Interviewer: The target is a bacterial DUF2849 domain-containing protein: MNLITGNDLKTGAVTWWTGDGWSTLIEDAVDAGDDAEAIATREEAARRVNVPYVVEAAPGPDGTPRPSHIKERVRALGPTVRPDLTLKPDDPQAIEQVI

The starting antibody Fv, numbered sequentially along each chain, is: VH: EVQLVESGGGLVQPGGSLRLSCAASGFTFKNSDMNWVRQAPGKGLEWVGEITIASKGGTTHYAESVKGRFTISRDDSKNSLYLQMNSLKTEDTAVYYCARDFNYEPPAGDDDDDGDPWGQGTTVTVSS VL: DIVMTQTPLSLSVTPGQPASISCKSSQSVTLYGKFVFLNWVLQKPGQSPQRLIYEASYRDSGVPDRFSGSGSGTDFTLKISRVEAEDVGVYYCMQTLGNTTFGQGTKLEIK

This is the structural model for those sequences.
């Protein structure tokens, strides 16, 4: 799977391409396939995302996309990498999904 | 199958230059951060540096022992990683390995992926 | 740089007996109590290195289940439940949280 991640222009939150927009929840992310680089370029040019890039992933145990790279799994925890703040800080299920 | 093949090693005098190449196949090279690691004769492994994927800016990081003398680059159209070594010292004598991203986990249920592959190495000897 | 310290630096083991290798980092390589930036690598005689364990405790594909990793924070252990002749080589722990660094290596030999 080829996911696309970047940062929201206003909030700086980690965000994921959903096929028709951007979501802070990795469970909303879709496989962009071979079009991933073109979509990232288009979305950045349209100023809908900041510094987008392609992330390799596979379906996790519950079908949620799981990035192959540990640093991208850390990003998936929440809206900022710094680092004690996540969208799901008290949800053990969310942490399990990214591991 | 995933393969990394280093080349360009040889004998060079102190103060000289050498360029190493690493040819990659069997994985999507442009989506992987890449590393150089070296091993001096009879010694342990020493990380030389890394280069990130182009979409993350192609940022490079280096061990302090090589900073300012070595430059890592990549050509995604050729699936190739490079190490330019300048101002070589005798302590740069080593086998040089390229390696795929150390943080990449193998896909579940896929036994064609041998994990984090390393090349066979290429030998650099810096001697007068 | 994060310094990785391995003990022992060499082991001589009778075939079929267990082996244990310790690795300590100069600072935590575990982020948020969960993400562990610690790998184990084996270099067999005359071969390139190969990863055995990633994220402290997960075996790479094709690694026998007699190998197990454990630990968190700064203290890590690689165990081999029953050493075989093919296990000889030098074992390295490595961290990838910062710029990658390796331990000094532990040479495993058969007695």
């Amino acid at each position: 799977m080829n996911l696309i991640t970047g940062n929201d222009l206003k909030t700086g939150a980690v965000t994921w391409w959903t096929g028709d927009g951007w979501s802070t929840l990795i469970e909303d992310a879709v496989d962009a396939g071979d079009d991933a680089e073109a979509i990232a370029t288009r979305e950045e040019a349209a100023r809908r995302v900041n510094v987008p890039y392609v992330v390799e992933a596979a379906p996790g145990p519950d079908g949620t996309p799981r990035p192959s790279h540990i640093k991208e799994r850390v990003r998936a925890l929440g809206p900022t990498v710094r680092p004690d703040l996540t969208l799901k800080p008290d949800d053990p299920q969310a942490i399990e999904q990214v591991i | 199958e995933v393969q990394l093949v280093e080349s360009g090693g040889g004998l060079v005098q102190p103060g000289g230059s050498l360029r190493l190449s690493c040819a990659a196949s069997g994985f999507t090279f442009k989506n992987s951060d890449m590393n150089w690691v070296r091993q001096a004769p009879g010694k342990g492994l020493e990380w030389v540096g890394e280069i990130t994927i182009a979409s993350k800016g192609g940022t490079t990081h280096y061990a302090e022992s090589v900073k300012g003398r070595f430059t890592i680059s990549r050509d995604d159209s050729k699936n190739s990683l490079y190490l330019q070594m300048n101002s070589l010292k005798t302590e740069d004598t080593a086998v040089y390995y390229c390696a795929r991203d150390f943080n990449y986990e193998p896909p579940a249920g896929d036994d064609d992926d041998d994990g984090d592959p390393w090349g066979q190495g290429t030998t650099v000897t810096v001697s007068s | 740089d994060i310094v990785m310290t391995q003990t022992p630096l060499s082991l001589s083991v009778t075939p079929g007996q267990p082996a244990s290798i310790s690795c300590k980092s100069s600072q935590s390589v575990t982020l948020y109590g969960k993400f562990v930036f610690l790998n184990w690598v084996l270099q067999k005689p005359g071969q390139s290195p190969q990863r055995l364990i990633y994220e402290a405790s997960y075996r790479d594909s094709g690694v026998p289940d007699r190998f197990s990793g454990s630990g968190s924070g700064t203290d890590f252990t690689l165990k081999i439940s029953r050493v075989e002749a093919e296990d000889v080589g030098v074992y390295y722990c490595m961290q990838t949280l910062g710029n990658t660094t390796f331990g000094q290596g532990t040479k495993l030999e058969i007695k």

Designer: All structures and binding effects discussed here are computed predictions, not measurements.

Interviewer: The first step combines heavy-chain K56E and E105S. K56 rests on target Y53 and forms a salt bridge with E72. Heavy-chain E105 bridges to target R66 and R73 and lies against S68, sharing a backbone hydrogen bond. What's the binding outcome?

Designer: A predicted reduction, so the starting design remains the incumbent, our best so far. The variant has no reliable placement on the target. Plausibly, the new glutamate repels target E72, while serine cannot pair with the arginines by charge.

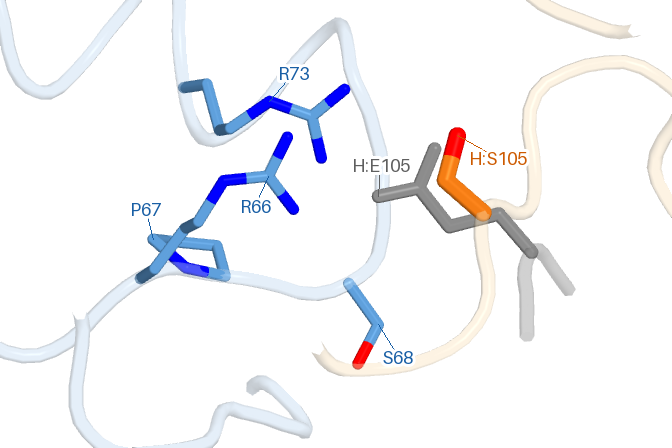
Heavy-chain E105S beside target R66, S68 and R73, with the old side chain gray, the new one orange and target residues blue. Throughout, dashed lines are the polar contacts of just the one model drawn; some don't hold up in repeat predictions, and the text doesn't count them.

Interviewer: Next come heavy-chain S55N and light-chain F35V. The serine touches target Y53, and the phenylalanine covers target I70, R73, V74 and L77. Does this variant outperform the incumbent?

Designer: No, it is predicted to underperform, and its contacts are uncertain. Valine may be too short to cover that largely hydrophobic helix face, although either mutation could be responsible.

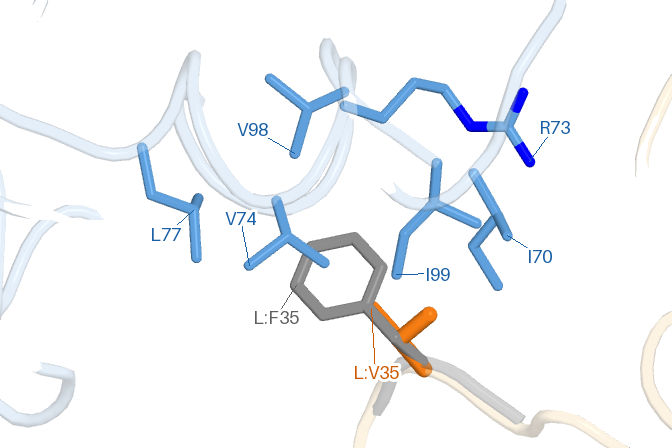
Light-chain F35V, overlaid on the earlier pose, near target I70, R73, V74 and L77.

Interviewer: Light-chain E55, in CDR-L2, lies against target I70 and forms a salt bridge with R73. Should E55Y be avoided?

Designer: Yes, predicted binding drops sharply, and no dependable pose emerges. This mutation stands alone, so the loss belongs to it. I infer that target R73 needs its acidic partner here, or that the ring is too bulky.

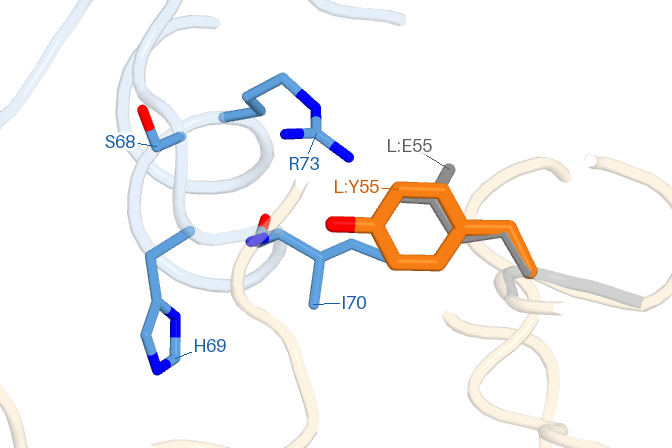
Light-chain E55Y, overlaid on the earlier pose, near target S68, H69, I70 and R73.

Interviewer: Take heavy-chain Y104N with light-chain F35Q. The tyrosine touches target S68 and E56, hydrogen-bonding to the latter, and the phenylalanine covers the helix. Would this be a step backward?

Designer: Yes, computed binding worsens, with the arrangement unresolved. Two aromatic rings become polar amides, which probably sacrifices nonpolar packing, but I cannot divide the cost between them.

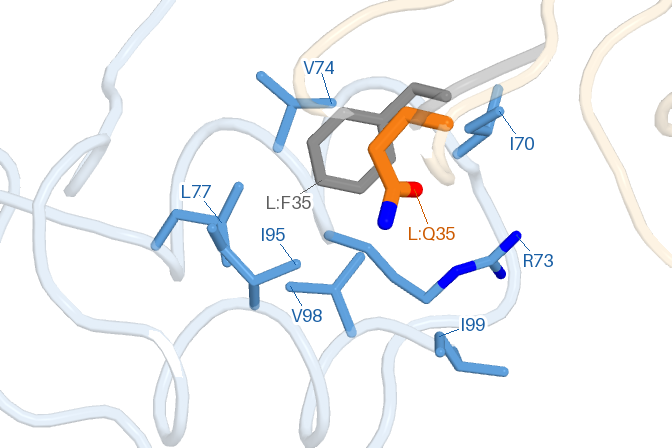
Light-chain F35Q beside target I70, R73, V74 and L77.

Interviewer: Heavy-chain K30 only grazes target E37, while light-chain K34 leans on target I99. What are K30R and K34V likely to do to binding?

Designer: Likely nothing: the prediction is about level, and the incumbent stays. The arginine settles against target E37 in a salt bridge, while the valine has no lasting contact. A gain may offset a loss, or both may matter little.

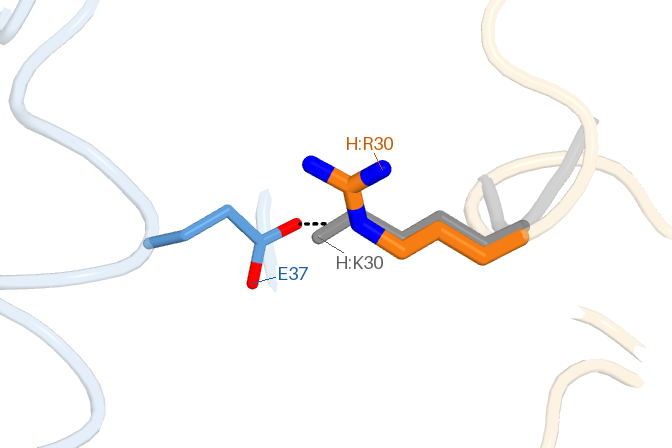
Heavy-chain K30R beside target E37, with the old binder overlaid on the new pose.

Interviewer: Now heavy-chain K30S and D112N. K30 has that faint contact with target E37, and D112, in CDR-H3, has no regular partner on the target. What's the binding outcome?

Designer: No meaningful shift in predicted binding, so neither is kept. The pose moves, but neither new residue holds a target contact. Presumably the old side chains contribute little to lose.

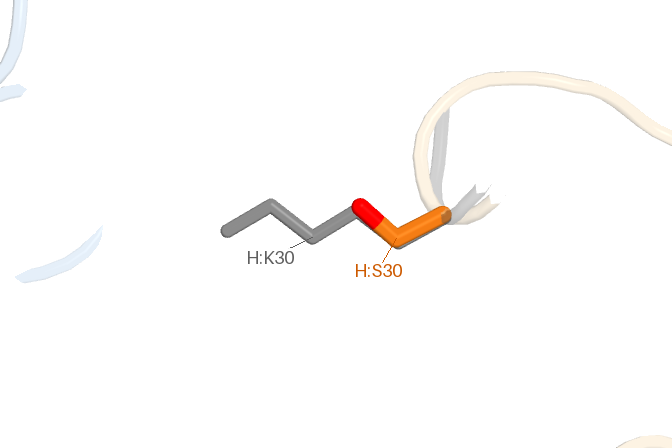
Heavy-chain K30S, with the old binder overlaid on the new pose and no target residue close enough to draw.

Interviewer: Light-chain F35Y and E55R change the ring on the target helix and the glutamate paired with target R73. Does this variant outperform the incumbent?

Designer: No, it is predicted to underperform badly, and its pose cannot be trusted. Arginine would bring positive charge toward target R73, a likely repulsion. Tyrosine adds only a hydroxyl, but its effect is not isolated.

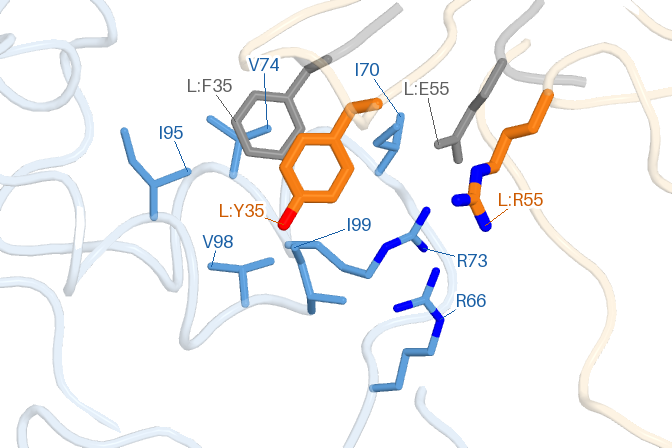
Light-chain F35Y and E55R beside target R66, I70, R73 and V74.

Interviewer: Heavy-chain D101 touches and hydrogen-bonds to target H69, and light-chain F35 spans the helix from target I70 to L77. Should D101L with F35S be avoided?

Designer: Yes, expected binding falls steeply, leaving no clear picture of the contacts. Leucine's side chain cannot hydrogen-bond, and serine offers little hydrophobic surface, so the pair may weaken two neighboring attachments at once.

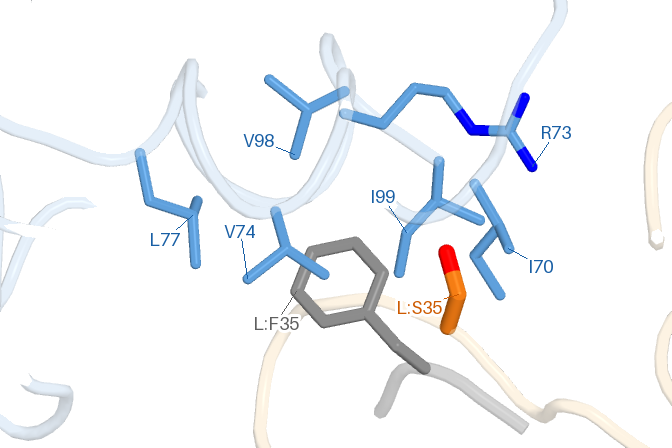
Light-chain F35S, overlaid on the earlier pose, near target I70, R73, V74 and L77.

Interviewer: Heavy-chain K56Y and E105P replace the lysine at target Y53 and E72, and the glutamate at target R66, S68 and R73. Would that be a step backward?

Designer: No, the prediction is more like standing still, and the incumbent stays. In a shifted pose, tyrosine hydrogen-bonds to target E72 and proline rests on target S68. Heavy-chain D33 gains a salt bridge with target K71, while heavy-chain Y104 leaves target S68 and light-chain F37 leaves target K71. The new interactions may compensate for the lost salt bridges.

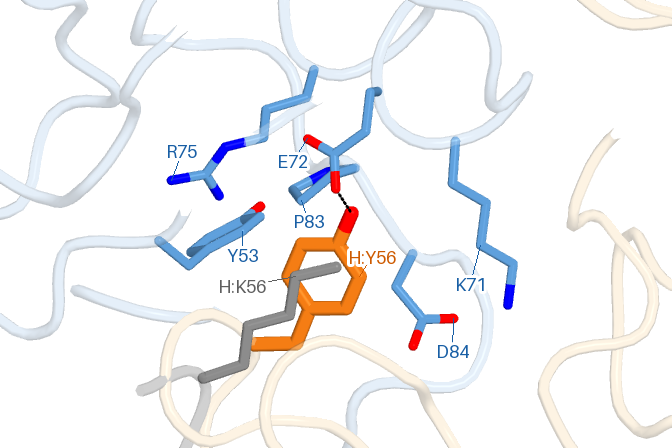
Heavy-chain K56Y near target Y53, K71 and E72, with the old binder overlaid on the new pose.

Interviewer: What's heavy-chain K56Y alone likely to do, given the lysine's contacts with target Y53 and E72?

Designer: Likely nothing; computed binding is similar, so it is not adopted. Tyrosine again hydrogen-bonds to target E72 as the pose shifts. Heavy-chain K30 and D33 gain salt bridges with target E37 and K71, respectively. Heavy-chain Y104 replaces N103 against target H69, and light-chain F37 loses target K71. A neutral hydrogen-bonding partner apparently satisfies target E72. The comparison also suggests that heavy-chain E105P costs little alongside this tyrosine.

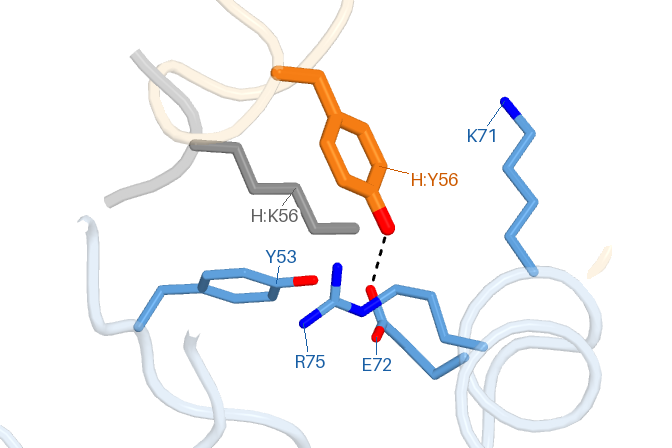
Heavy-chain K56Y beside target Y53, K71, E72 and R75.

Interviewer: Light-chain F35K and E55V alter two residues that both contact target I70 and R73. What's the binding outcome?

Designer: A large predicted reduction, without a credible pose. Lysine would put charge on a mostly nonpolar patch near target R73, while valine removes an acidic partner of that arginine. Either could hurt.

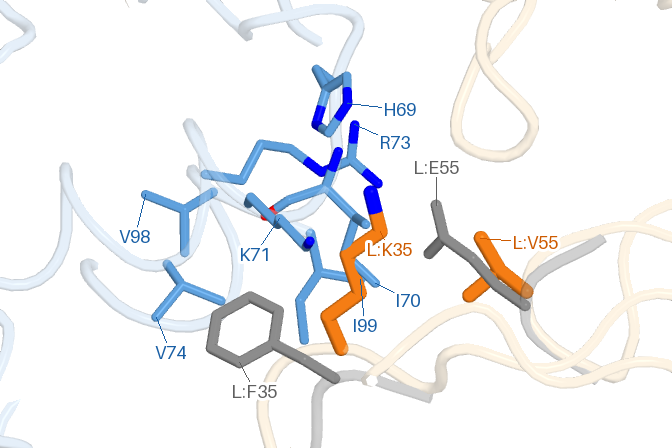
Light-chain F35K and E55V, overlaid on the earlier pose, near target I70, K71, R73 and V74.

Interviewer: In CDR-H1, heavy-chain N31 just brushes target E37, V54 and E56, and heavy-chain D33 scarcely reaches target H69. Does the N31Y and D33E variant outperform the incumbent?

Designer: Yes, it is predicted to outperform, and it becomes the incumbent. Tyrosine lies firmly against target E37, V54 and E56, while the glutamate still only skims target H69. Heavy-chain K30 gains a salt bridge with target E37, and heavy-chain E105 loses its packing against target S68. The ring probably fills space that asparagine leaves open, though neither mutation is tested alone.

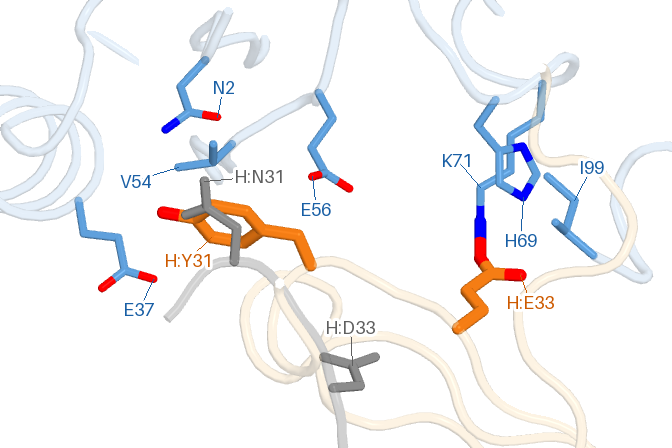
Heavy-chain N31Y and D33E beside target E37, V54, E56 and H69.

Interviewer: Heavy-chain K30 now pairs with target E37, and heavy-chain S55 sits against target Y53. Should K30R with S55G be avoided?

Designer: No, it boosts predicted binding, and both carry forward. Arginine keeps the salt bridge, and glycine lightly meets target V51, P52 and Y53. The pose shifts, with light-chain Y32 trading target V74 for V81. Glycine may let CDR-H2 settle more comfortably. K30R also appears in an earlier neutral pair, but the background differs, so the credit stays shared.

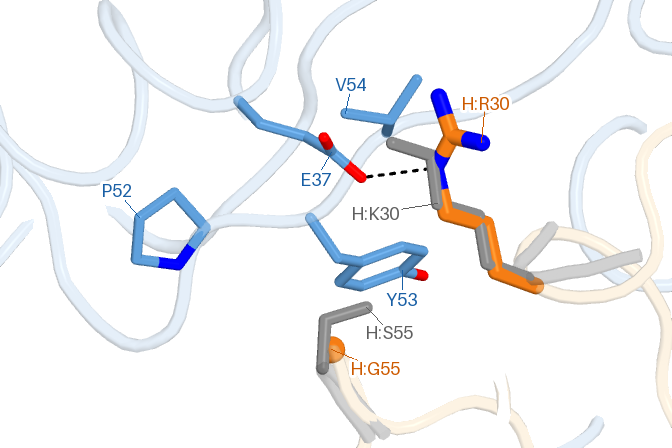
Heavy-chain S55G and K30R beside target E37, P52, Y53 and V54.

Interviewer: In this incumbent, light-chain F37 touches target I70, and light-chain L97 touches target L87. Would F37L with L97I be a step backward?

Designer: No, more like standing still in the predictions, so neither is retained. Leucine keeps target I70, while isoleucine only grazes target L87 and K88. Heavy-chain Y31 gains a hydrogen bond to target E37, and light-chain Y32 and K34 pick up target V74 and L77, respectively. However, heavy-chain N103 loses its backbone hydrogen bond with target I70, and heavy-chain E105 its bridge to target R73. These exchanges may cancel.

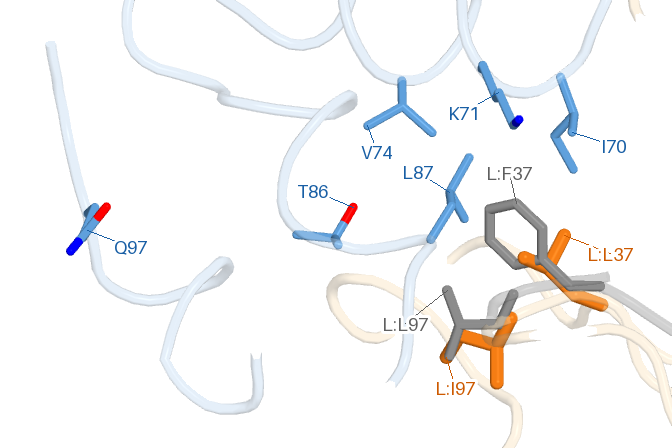
Light-chain F37L and L97I beside target I70, K71, V74 and L87.

Interviewer: Light-chain F35 still covers target I70, R73, V74 and L77. What's F35R likely to do to binding?

Designer: Likely diminish it, and greatly, according to the prediction. No convincing pose remains. This isolates the position: a flexible, positive side chain probably makes a poor substitute for a hydrophobic ring, especially beside target R73.

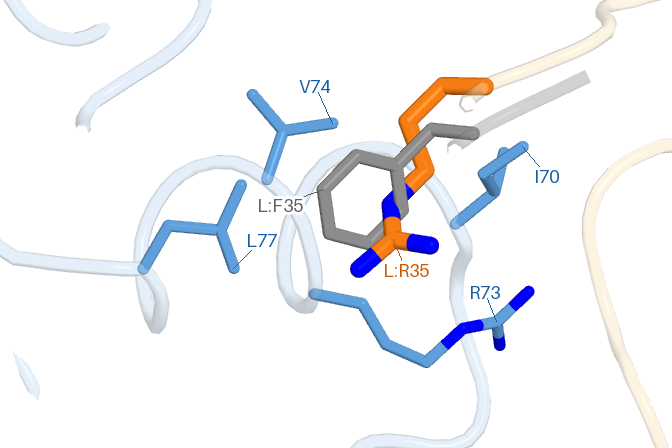
Light-chain F35R beside target I70, R73, V74 and L77.

Interviewer: Heavy-chain G55 skims target V51, P52 and Y53, and light-chain T96 hardly reaches target K71. What's the binding outcome of G55I with T96W?

Designer: A large computed reduction. Isoleucine presses against target Y53, tryptophan meets target I70, and the pose shifts. Those contacts alone do not explain the loss; the added bulk may push the antibody out of a better fit.

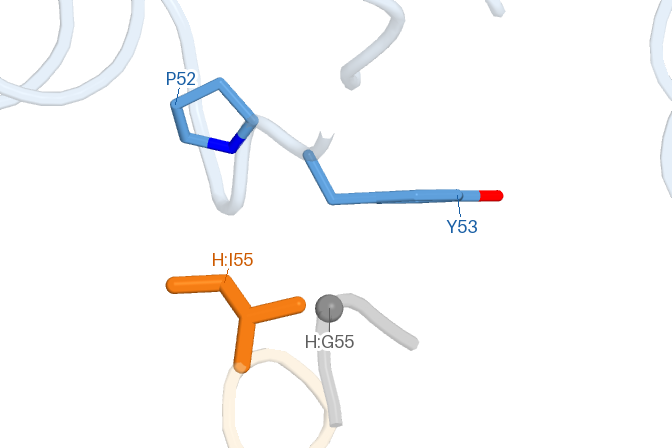
Heavy-chain G55I beside target P52 and Y53.

Interviewer: Heavy-chain Y104, in CDR-H3, currently rests on target S68. Does the Y104S variant outperform the incumbent?

Designer: Yes, it outperforms in the predictions and takes over. Serine keeps the contact with target S68 in a shifted pose. Heavy-chain E33 now touches and hydrogen-bonds to target H69, which heavy-chain D101 no longer packs against, and heavy-chain E105 settles against target R73. The smaller side chain may give these neighbors room to rearrange.

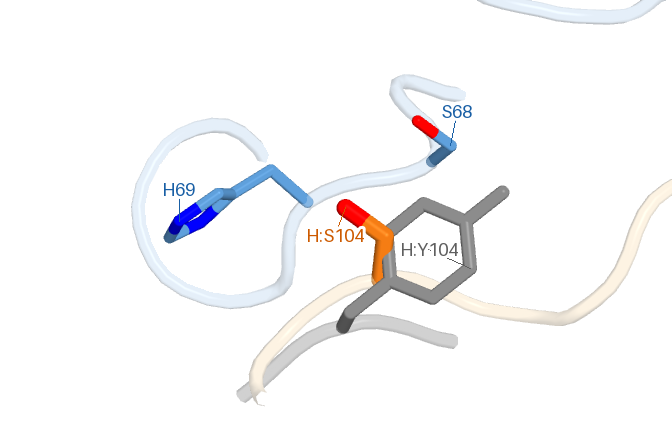
Heavy-chain Y104S beside target S68 and H69.

Interviewer: Which design is best overall?

Designer: The one carrying heavy-chain K30R, N31Y, D33E, S55G and Y104S, with the light chain unchanged. It is predicted to bind far better than the start, and its interface is modelled with confidence: VH: EVQLVESGGGLVQPGGSLRLSCAASGFTFRYSEMNWVRQAPGKGLEWVGEITIAGKGGTTHYAESVKGRFTISRDDSKNSLYLQMNSLKTEDTAVYYCARDFNSEPPAGDDDDDGDPWGQGTTVTVSS VL: DIVMTQTPLSLSVTPGQPASISCKSSQSVTLYGKFVFLNWVLQKPGQSPQRLIYEASYRDSGVPDRFSGSGSGTDFTLKISRVEAEDVGVYYCMQTLGNTTFGQGTKLEIK

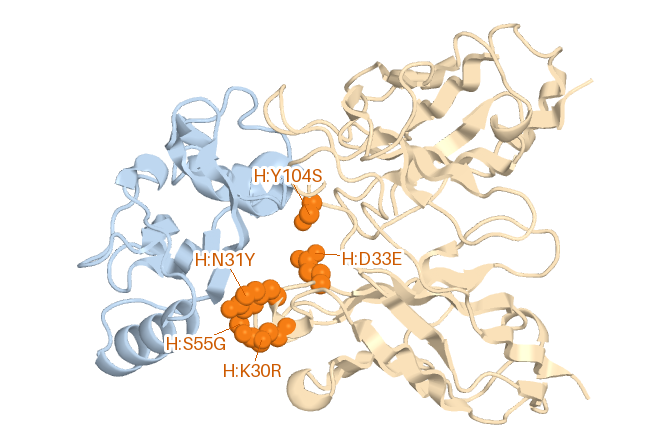
The whole final complex, with the target pale blue, the binder pale orange and side chains that differ from the start as orange spheres.

Interviewer: What does this target want from a binder?

Designer: The predictions favor hydrophobic cover for the target helix at I70, V74 and L77, supplied by light-chain F35 with L31, Y32 and F37, and an acid at light-chain position 55 facing target R73. Every variant replacing light-chain F35 or E55 fares worse, although only F35R and E55Y are isolated.

On the heavy chain, they favor a positive residue at 30 for target E37, an aromatic ring at 31 across target E37, V54 and E56, and glutamate at 33 for target H69, though these arrive in pairs. Small residues suit heavy-chain positions 55 and 104. Heavy-chain I53 rests on target Y53, N103 holds the backbone of target I70, and E105 pairs with target R66 and R73, though proline there is tolerated alongside K56Y. Target E72 accepts lysine or tyrosine at heavy-chain position 56.

The predictions argue against placing like charges beside target E72 or R73, making the helix-covering ring polar, or adding bulk at heavy-chain 55 and light-chain 96 together.